# Shaping a minibinder against an acetyltransferase

A phenylalanine juts from a helix of the target, a GCN5-related N-acetyltransferase from Desulfuromonadia. Around it lie a hydrophobic helix face, an exposed strand edge and a pocket, all covered by the 68-residue starting binder. Every structure and outcome here was predicted by a model, and none was measured.

Target: MKDLSVARLAKSDAAALSRLLSSDSNDYKQYFIPFDADEKSLAVRLGSVVQDRYWGIGFGNILIGLFMLRGFDEGYQRPSFGVYISHAYSGKGLARFALEYCISWCRLNGIDRMMLKVHPENHYARKTYEDAGFVPVEICRRTGHTIMERRWSER

Starting binder: QLTEEQKREVFEQFERALRILPEFGADPETFFSFDFDDLFSGVDPATRRELRERFEPILARLVADARR

Predicted complex (target, then binder):
């Protein structure tokens, strides 16, 4: 029996996360917002979270995806969504699922909006986010990435 | 403190998200596993129980639909 699972990543998941983030070609990874895929760096990152959330998507005991909400630990009230799906499992709706999971999580936790950054040449990701109700609100001057936002309630 | 309307909207949002999963592999042997306590960690225990009771049948139905 194979299982598809979603769970928070902990410090002990650093090796699996390093393997996920290091396995695909540089061409495939070019739009992912990088932090070091080095296992030690990942262990520090996962071990230092307070309110930020890192989740893993598992399939058959293999980590096949990462998604996250970041910014809370820097005092931001508008979290930034990020997602990486293994190339072997791409194109199957997992990134869209991760986005919808985080929207639901935000709503349940009283967080009224979410943002993300997308490379302007990443047309597939941009279409996915537009279909999910995100709209462009800003351009990041340092990277040129489009900042997109979705709000669901002011009340 | 979610209103009843907000609870309904979250339920509908996550149900749409769950409907994405059967398209993942089209494999009837796939088992879906979620930590509902993690997902609902920001709500009171009574609301958490209510949401879990509403979502568990949906997951069971999605597994059955994927086997068709």
């Amino acid at each position: 029996m194979k299982d598809l699972s979603v769970a928070r990543l902990a410090k002990s998941d650093a090796a699996a996360l390093s393997r996920l983030l290091s396995s695909d070609s540089n061409d495939y990874k070019q739009y992912f917002i990088p932090f070091d895929a080095d296992e030690k760096s990942l262990a520090v990152r996962l071990g230092s979270v307070v309110q930020d959330r890192y989740w893993g998507i598992g399939f058959g005991n293999i980590l096949i995806g990462l998604f996250m909400l970041r910014g809370f630990d820097e005092g931001y009230q508008r979290p930034s969504f990020g997602v990486y799906i293994s190339h072997a499992y791409s194109g199957k709706g997992l990134a869209r699922f991760a986005l919808e999971y985080c929207i639901s999580w935000c709503r349940l936790n009283g967080i009224d909006r979410m943002m993300l950054k997308v490379h302007p040449e990443n047309h597939y990701a941009r279409k996915t986010y537009e279909d999910a109700g995100f709209v462009p609100v800003e351009i990041c001057r340092r990277t040129g990435h489009t900042i997109m936002e979705r709000r669901w309630s002011e009340r | 403190q979610l209103t009843e309307e907000q609870k309904r909207e979250v339920f509908e949002q996550f149900e749409r998200a769950l409907r994405i999963l059967p398209e993942f592999g089209a494999d009837p042997e796939t088992f879906f596993s979620f930590d509902f306590d993690d997902l609902f960690s920001g709500v009171d225990p009574a609301t958490r129980r209510e949401l879990r009771e509403r979502f568990e049948p949906i997951l069971a139905r999605l597994v059955a639909d994927a086997r068709r």

Each mutant was built on and compared with the template, the best design up to that point. All mutations were in the binder.

## The paired strand and its neighbours

The first mutant was Glu29Gly + Phe31Arg + Gly42Ala. Phe31 had rested on target Met1 and paired with the target's backbone, while Glu29 grazed target Met1 and Lys2, and Gly42 brushed target Leu108 and Asn109. Predicted binding got better, and this became the template. Arg31 made a backbone hydrogen bond to target Asp3, and Ala42 met target Asn109. Arginine plausibly suited its acidic neighbour, though no mutation was tested alone.

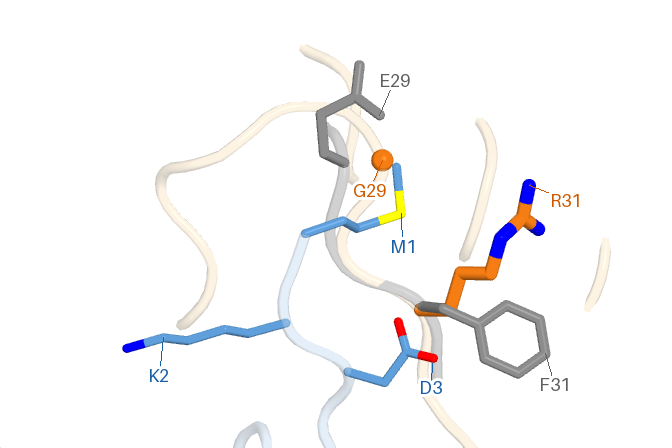
Phe31Arg and Glu29Gly beside target Met1, Lys2 and Asp3, with old side chains gray, new ones orange and target residues blue. The close-ups each come from a single predicted structure, whose polar contacts are dashed; the description keeps to bonds found in a majority of the models.

Phe32Ile replaced a ring lying against target Leu4, Val6 and Phe97. With this mutation, the modelled complex seemed more loosely bound. Isoleucine kept only Leu4, and was probably too short to bridge the target's strand and helix.

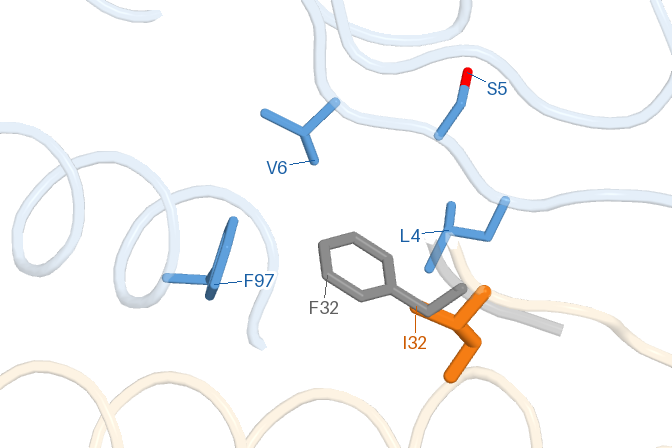
Phe32Ile with target Leu4, Ser5, Val6 and Phe97.

Leu18Met changed another partner of target Phe97. Here the mutation sharply lowered predicted binding. Methionine still touched Phe97, but binder Phe14 lost that contact. A flexible chain may have supported the cluster less well than branched leucine.

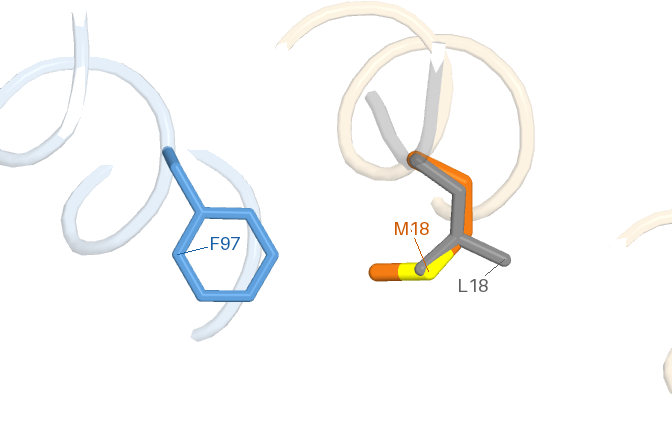
Leu18Met next to target Phe97.

Arg31Tyr + Leu39Ser altered the strand residue near target Asp3 and a second-helix leucine nestled against target Tyr101 and Trp105. With the template as the baseline, predicted affinity fell steeply. Tyr31 lay against target Met1 and Asp3, while Ser39 exchanged hydrophobic contact for hydrogen bonds. Uncovering the two aromatic rings could have been costly, as could losing the positive charge.

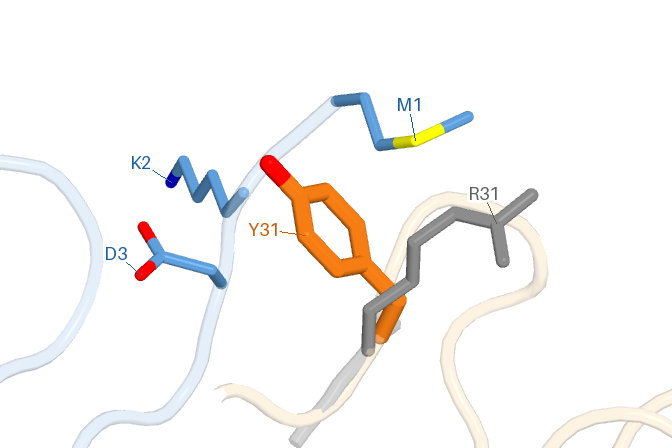
Arg31Tyr near target Met1, Lys2 and Asp3.

Phe34Ile changed a strand residue that leaned on target Tyr101. The mutation made the design a better predicted binder, and it was carried forward. Ile34 reached target Phe97 instead, and binder Phe11 and Ala42 gained contact with target Leu108. The smaller side chain perhaps let the surfaces settle together.

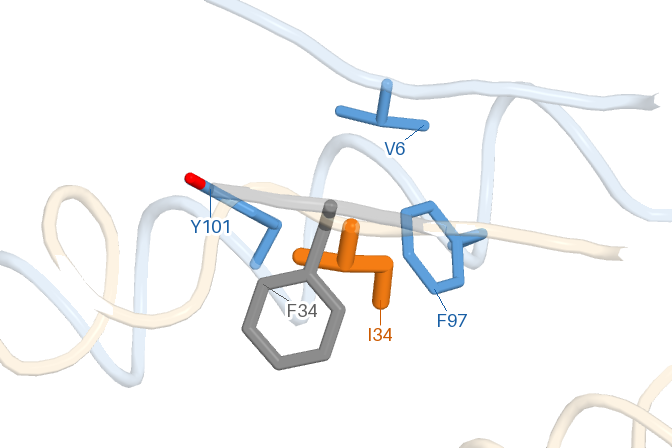
Phe34Ile among target Val6, Phe97 and Tyr101.

## Along the first helix

In Leu2Ile + Glu9Arg, the original leucine had touched target Arg107 and Leu108, and the glutamate had skimmed target Arg107 and Arg155. Relative to the template, the predicted interaction became much weaker. Ile2 retained only Leu108, and Arg9 sat near Arg107. Repulsion between like charges was a plausible cause, though the isoleucine may have contributed.

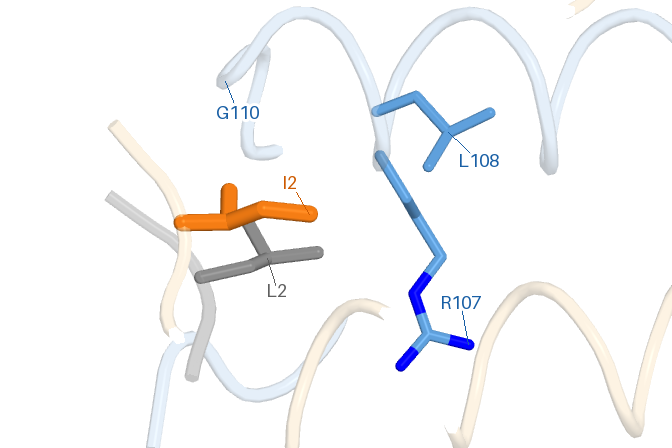
Leu2Ile beside target Arg107, Leu108 and Gly110.

Glu9Arg + Arg31Ile changed that same glutamate and the arginine that contacted target Asp3. For this pair, predicted binding got much worse. Arg9 hovered near target Arg107, Glu154 and Arg155, while Ile31 left Asp3 for target Met1. Both mutations removed a charge complementary to the nearby target surface, so either could have been responsible.

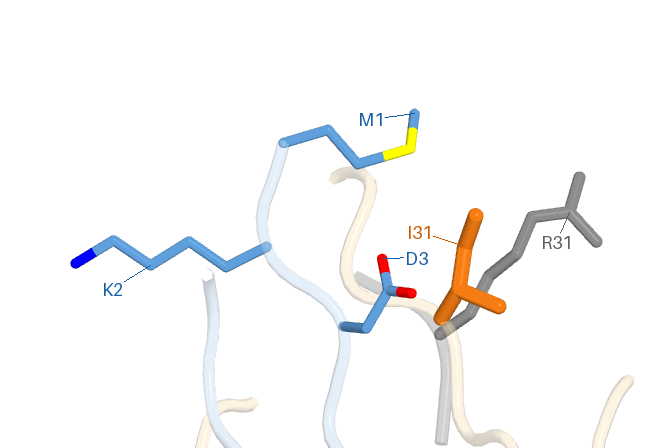
Arg31Ile with target Met1, Lys2 and Asp3.

Phe14Tyr + Pro22Asn replaced a ring against target Phe97 and Glu100 and a loop proline against target Gly93. With these mutations, the modelled complex seemed far more loosely bound. Tyr14 shifted to target Tyr101, and Asn22 made no lasting contact. The added hydroxyl may have fitted poorly, or the loop may have needed proline's rigidity.

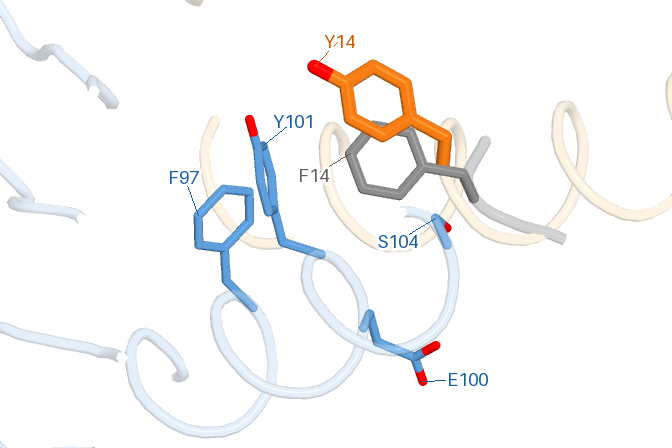
Phe14Tyr among target Phe97, Glu100, Tyr101 and Ser104.

## The loop and the edges of the site

Next came Phe24Trp + Thr30Val + Leu51Ala. Phe24 had filled the pocket of target Leu4, Phe59, Ile64, Tyr89, Lys92 and Leu94. Thr30 had lightly touched the target's N-terminus and Phe59, and Leu51 had no regular target partner. Here the mutations lowered predicted binding. Trp24 kept the pocket contacts and Val30 settled against target Phe59, but binder Arg31 lost target Asp3, which may have mattered.

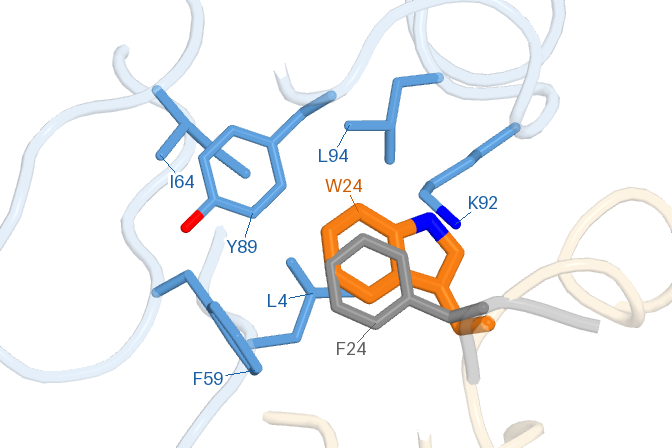
Phe24Trp within target Leu4, Phe59, Ile64, Tyr89, Lys92 and Leu94.

Thr30Val was then made alone, removing the hydroxyl from that lightly engaged loop residue. Against the template, it greatly lowered predicted affinity. Valine again met target Phe59, and binder Arg31 again lost target Asp3, suggesting that threonine helped position the start of the strand. The contacts did not explain why the triple mutant had suffered less.

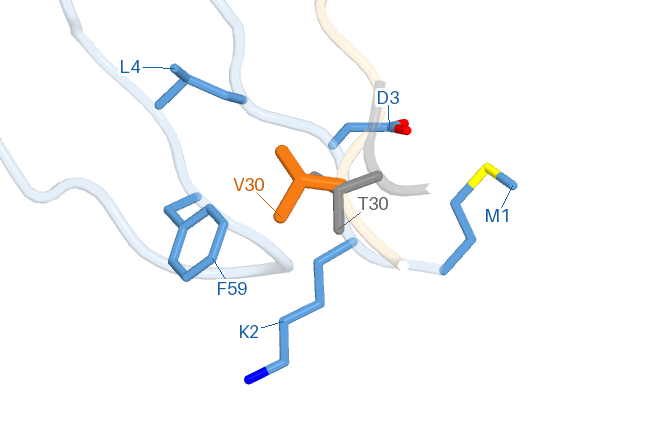
Thr30Val near target Met1, Lys2, Asp3, Leu4 and Phe59.

Glu9Asp + Ser33Asn shortened the acid near target Arg107 and changed a residue whose backbone paired with target Leu4 and Val6. Together they made the design a better predicted binder, and it became the template. Asp9 formed a salt bridge with Arg107, Asn33 preserved the pairing, and binder Arg31 gained a salt bridge with target Asp3. Better charge pairing was a likely reason, although the mutations were never separated.

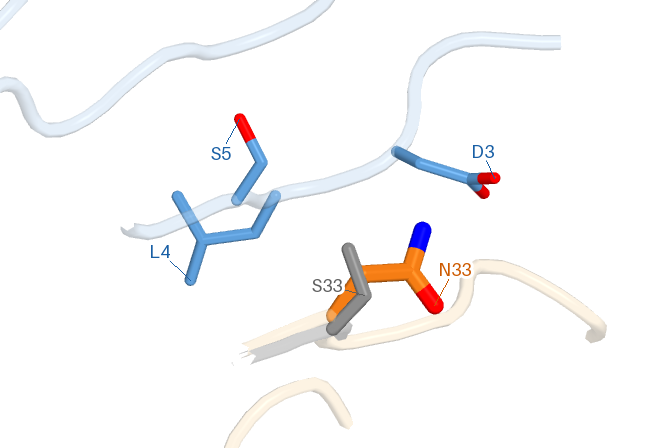
Ser33Asn alongside target Asp3, Leu4 and Ser5.

## The helix face and the pocket

Phe11Arg + Ile20Pro changed two first-helix residues, of which Phe11 covered target Leu108 and Ile20 had no persistent target contact. The predicted interaction became far weaker. Arg11 found no partner, Pro20 met target Gly93 and Arg96, and binder Val10 lost target Ser104 and Arg107. Arginine was probably poor cover for leucine, and proline, lacking a backbone NH, may have distorted the helix.

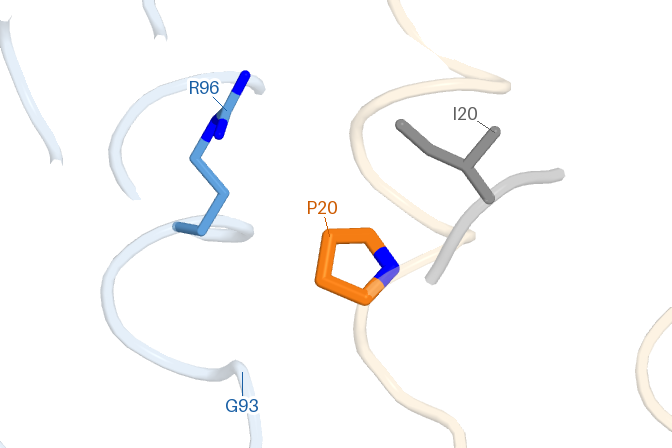
Ile20Pro near target Gly93 and Arg96, with the old binder superimposed on the new pose.

Phe24Trp, this time alone, enlarged the ring in the target's pocket. Predicted binding got worse. Tryptophan kept most of the pocket but lost target Ile64, suggesting that the bulkier ring seated less well.

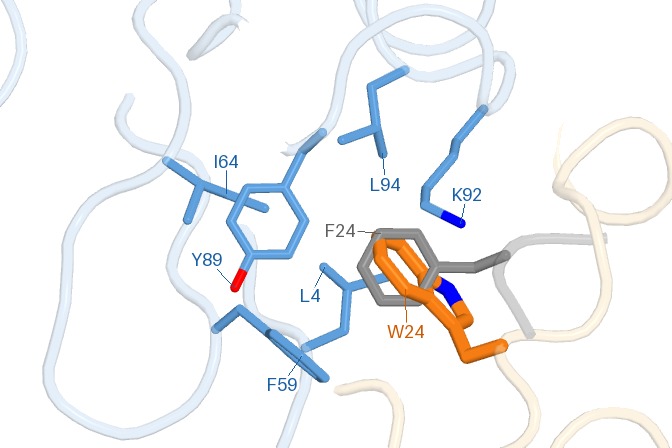
Phe24Trp with target Leu4, Phe59, Ile64, Tyr89, Lys92 and Leu94.

Phe24Leu put an aliphatic side chain in place of the same pocket-filling ring. With it, the modelled complex seemed much more loosely bound. Leucine reached only target Leu4 and Lys92, so hydrophobicity without enough size was apparently insufficient.

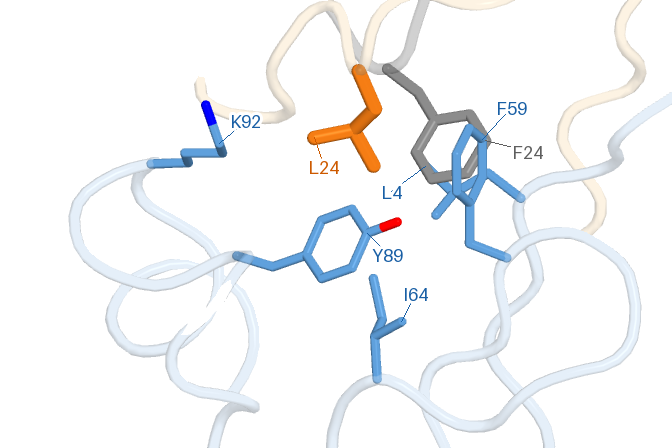
Phe24Leu against target Leu4, Phe59, Ile64, Tyr89 and Lys92, with the old binder overlaid on the new pose.

Ile20Pro + Phe24Trp changed the largely unengaged isoleucine together with the pocket phenylalanine. Here the pair lowered predicted binding severely. Trp24 hydrogen-bonded to the backbone of target Lys92 but again missed target Ile64, and Pro20 only grazed target Lys92 and Arg96. Since tryptophan alone had cost less, proline probably added a penalty.

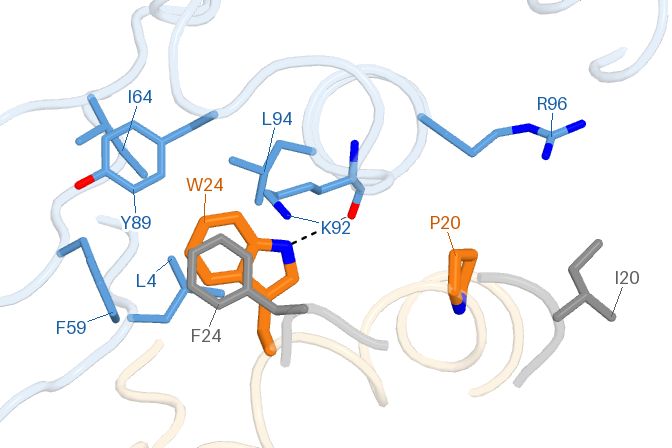
Phe24Trp and Ile20Pro with target Leu4, Phe59, Ile64, Tyr89, Lys92, Leu94 and Arg96.

Phe11His + Phe14Tyr added polarity to the ring on target Leu108 and to the ring then touching target Glu100 and Ser104. With the template as the baseline, predicted affinity dropped heavily. His11 lost its contact and Tyr14 merely brushed Ser104. As in the earlier mutants at these positions, polar groups seemed ill suited to this face, though neither mutation was isolated.

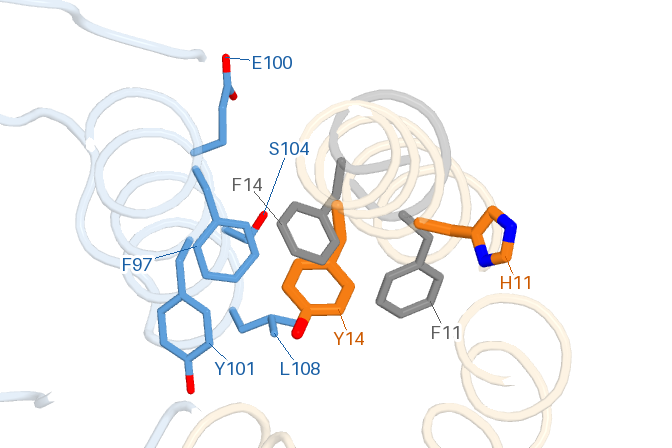
Phe14Tyr and Phe11His along target Phe97, Glu100, Tyr101, Ser104 and Leu108.

Phe24His replaced the pocket phenylalanine with a smaller, polar ring. It made the design a far poorer predicted binder. Histidine only skimmed target Gly91, Lys92 and Gly93, presumably because the greasy pocket offered it little compensation for leaving water.

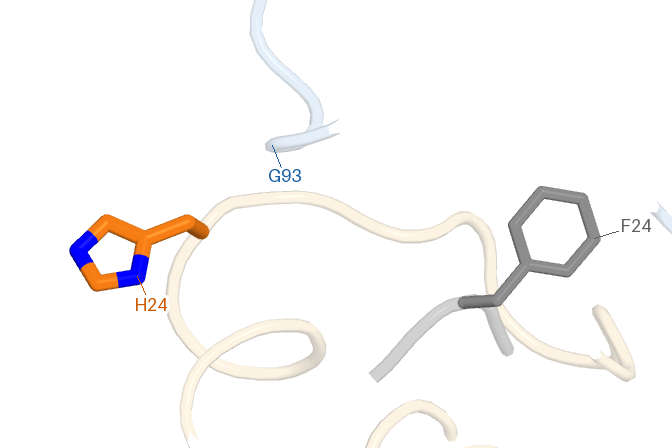
Phe24His near target Gly93, with the old binder laid over the new pose.

## The assembled interface

The best design carried Glu9Asp + Glu29Gly + Phe31Arg + Ser33Asn + Phe34Ile + Gly42Ala. It was predicted to bind far better than the start, with a confidently modelled interface.

Final binder: QLTEEQKRDVFEQFERALRILPEFGADPGTRFNIDFDDLFSAVDPATRRELRERFEPILARLVADARR

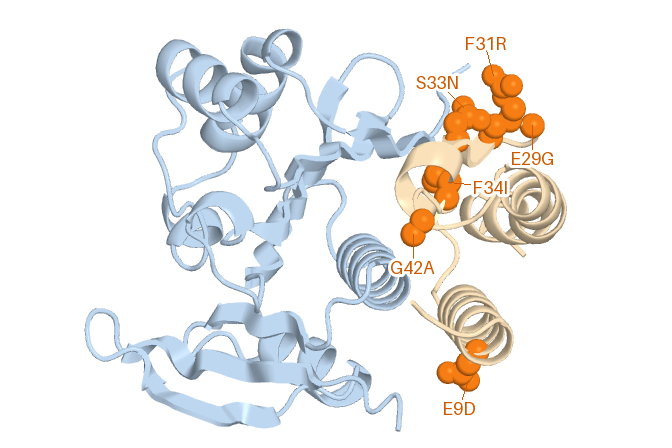
The final complex, with the target pale blue, the binder pale orange and side chains that differ from the start as orange spheres.

The predictions favored phenylalanine at binder position 24, where larger, smaller and more polar residues all fitted the pocket less well. Around target Phe97, they favored binder Leu18, Phe32 and the compact Ile34. The strand at binder positions 31 to 33 paired with the target's backbone throughout, and threonine was preferred just before it.

Combined mutations gave less certain support for hydrophobic cover on the target's helix from binder Phe11, Phe14 and Leu39. They also pointed to complementary charges at the edges, with binder Asp9 facing target Arg107 and binder Arg31 facing target Asp3. The predictions argued against a positive charge at binder position 9, proline at 20, and polar groups in the pocket or on the hydrophobic helix face.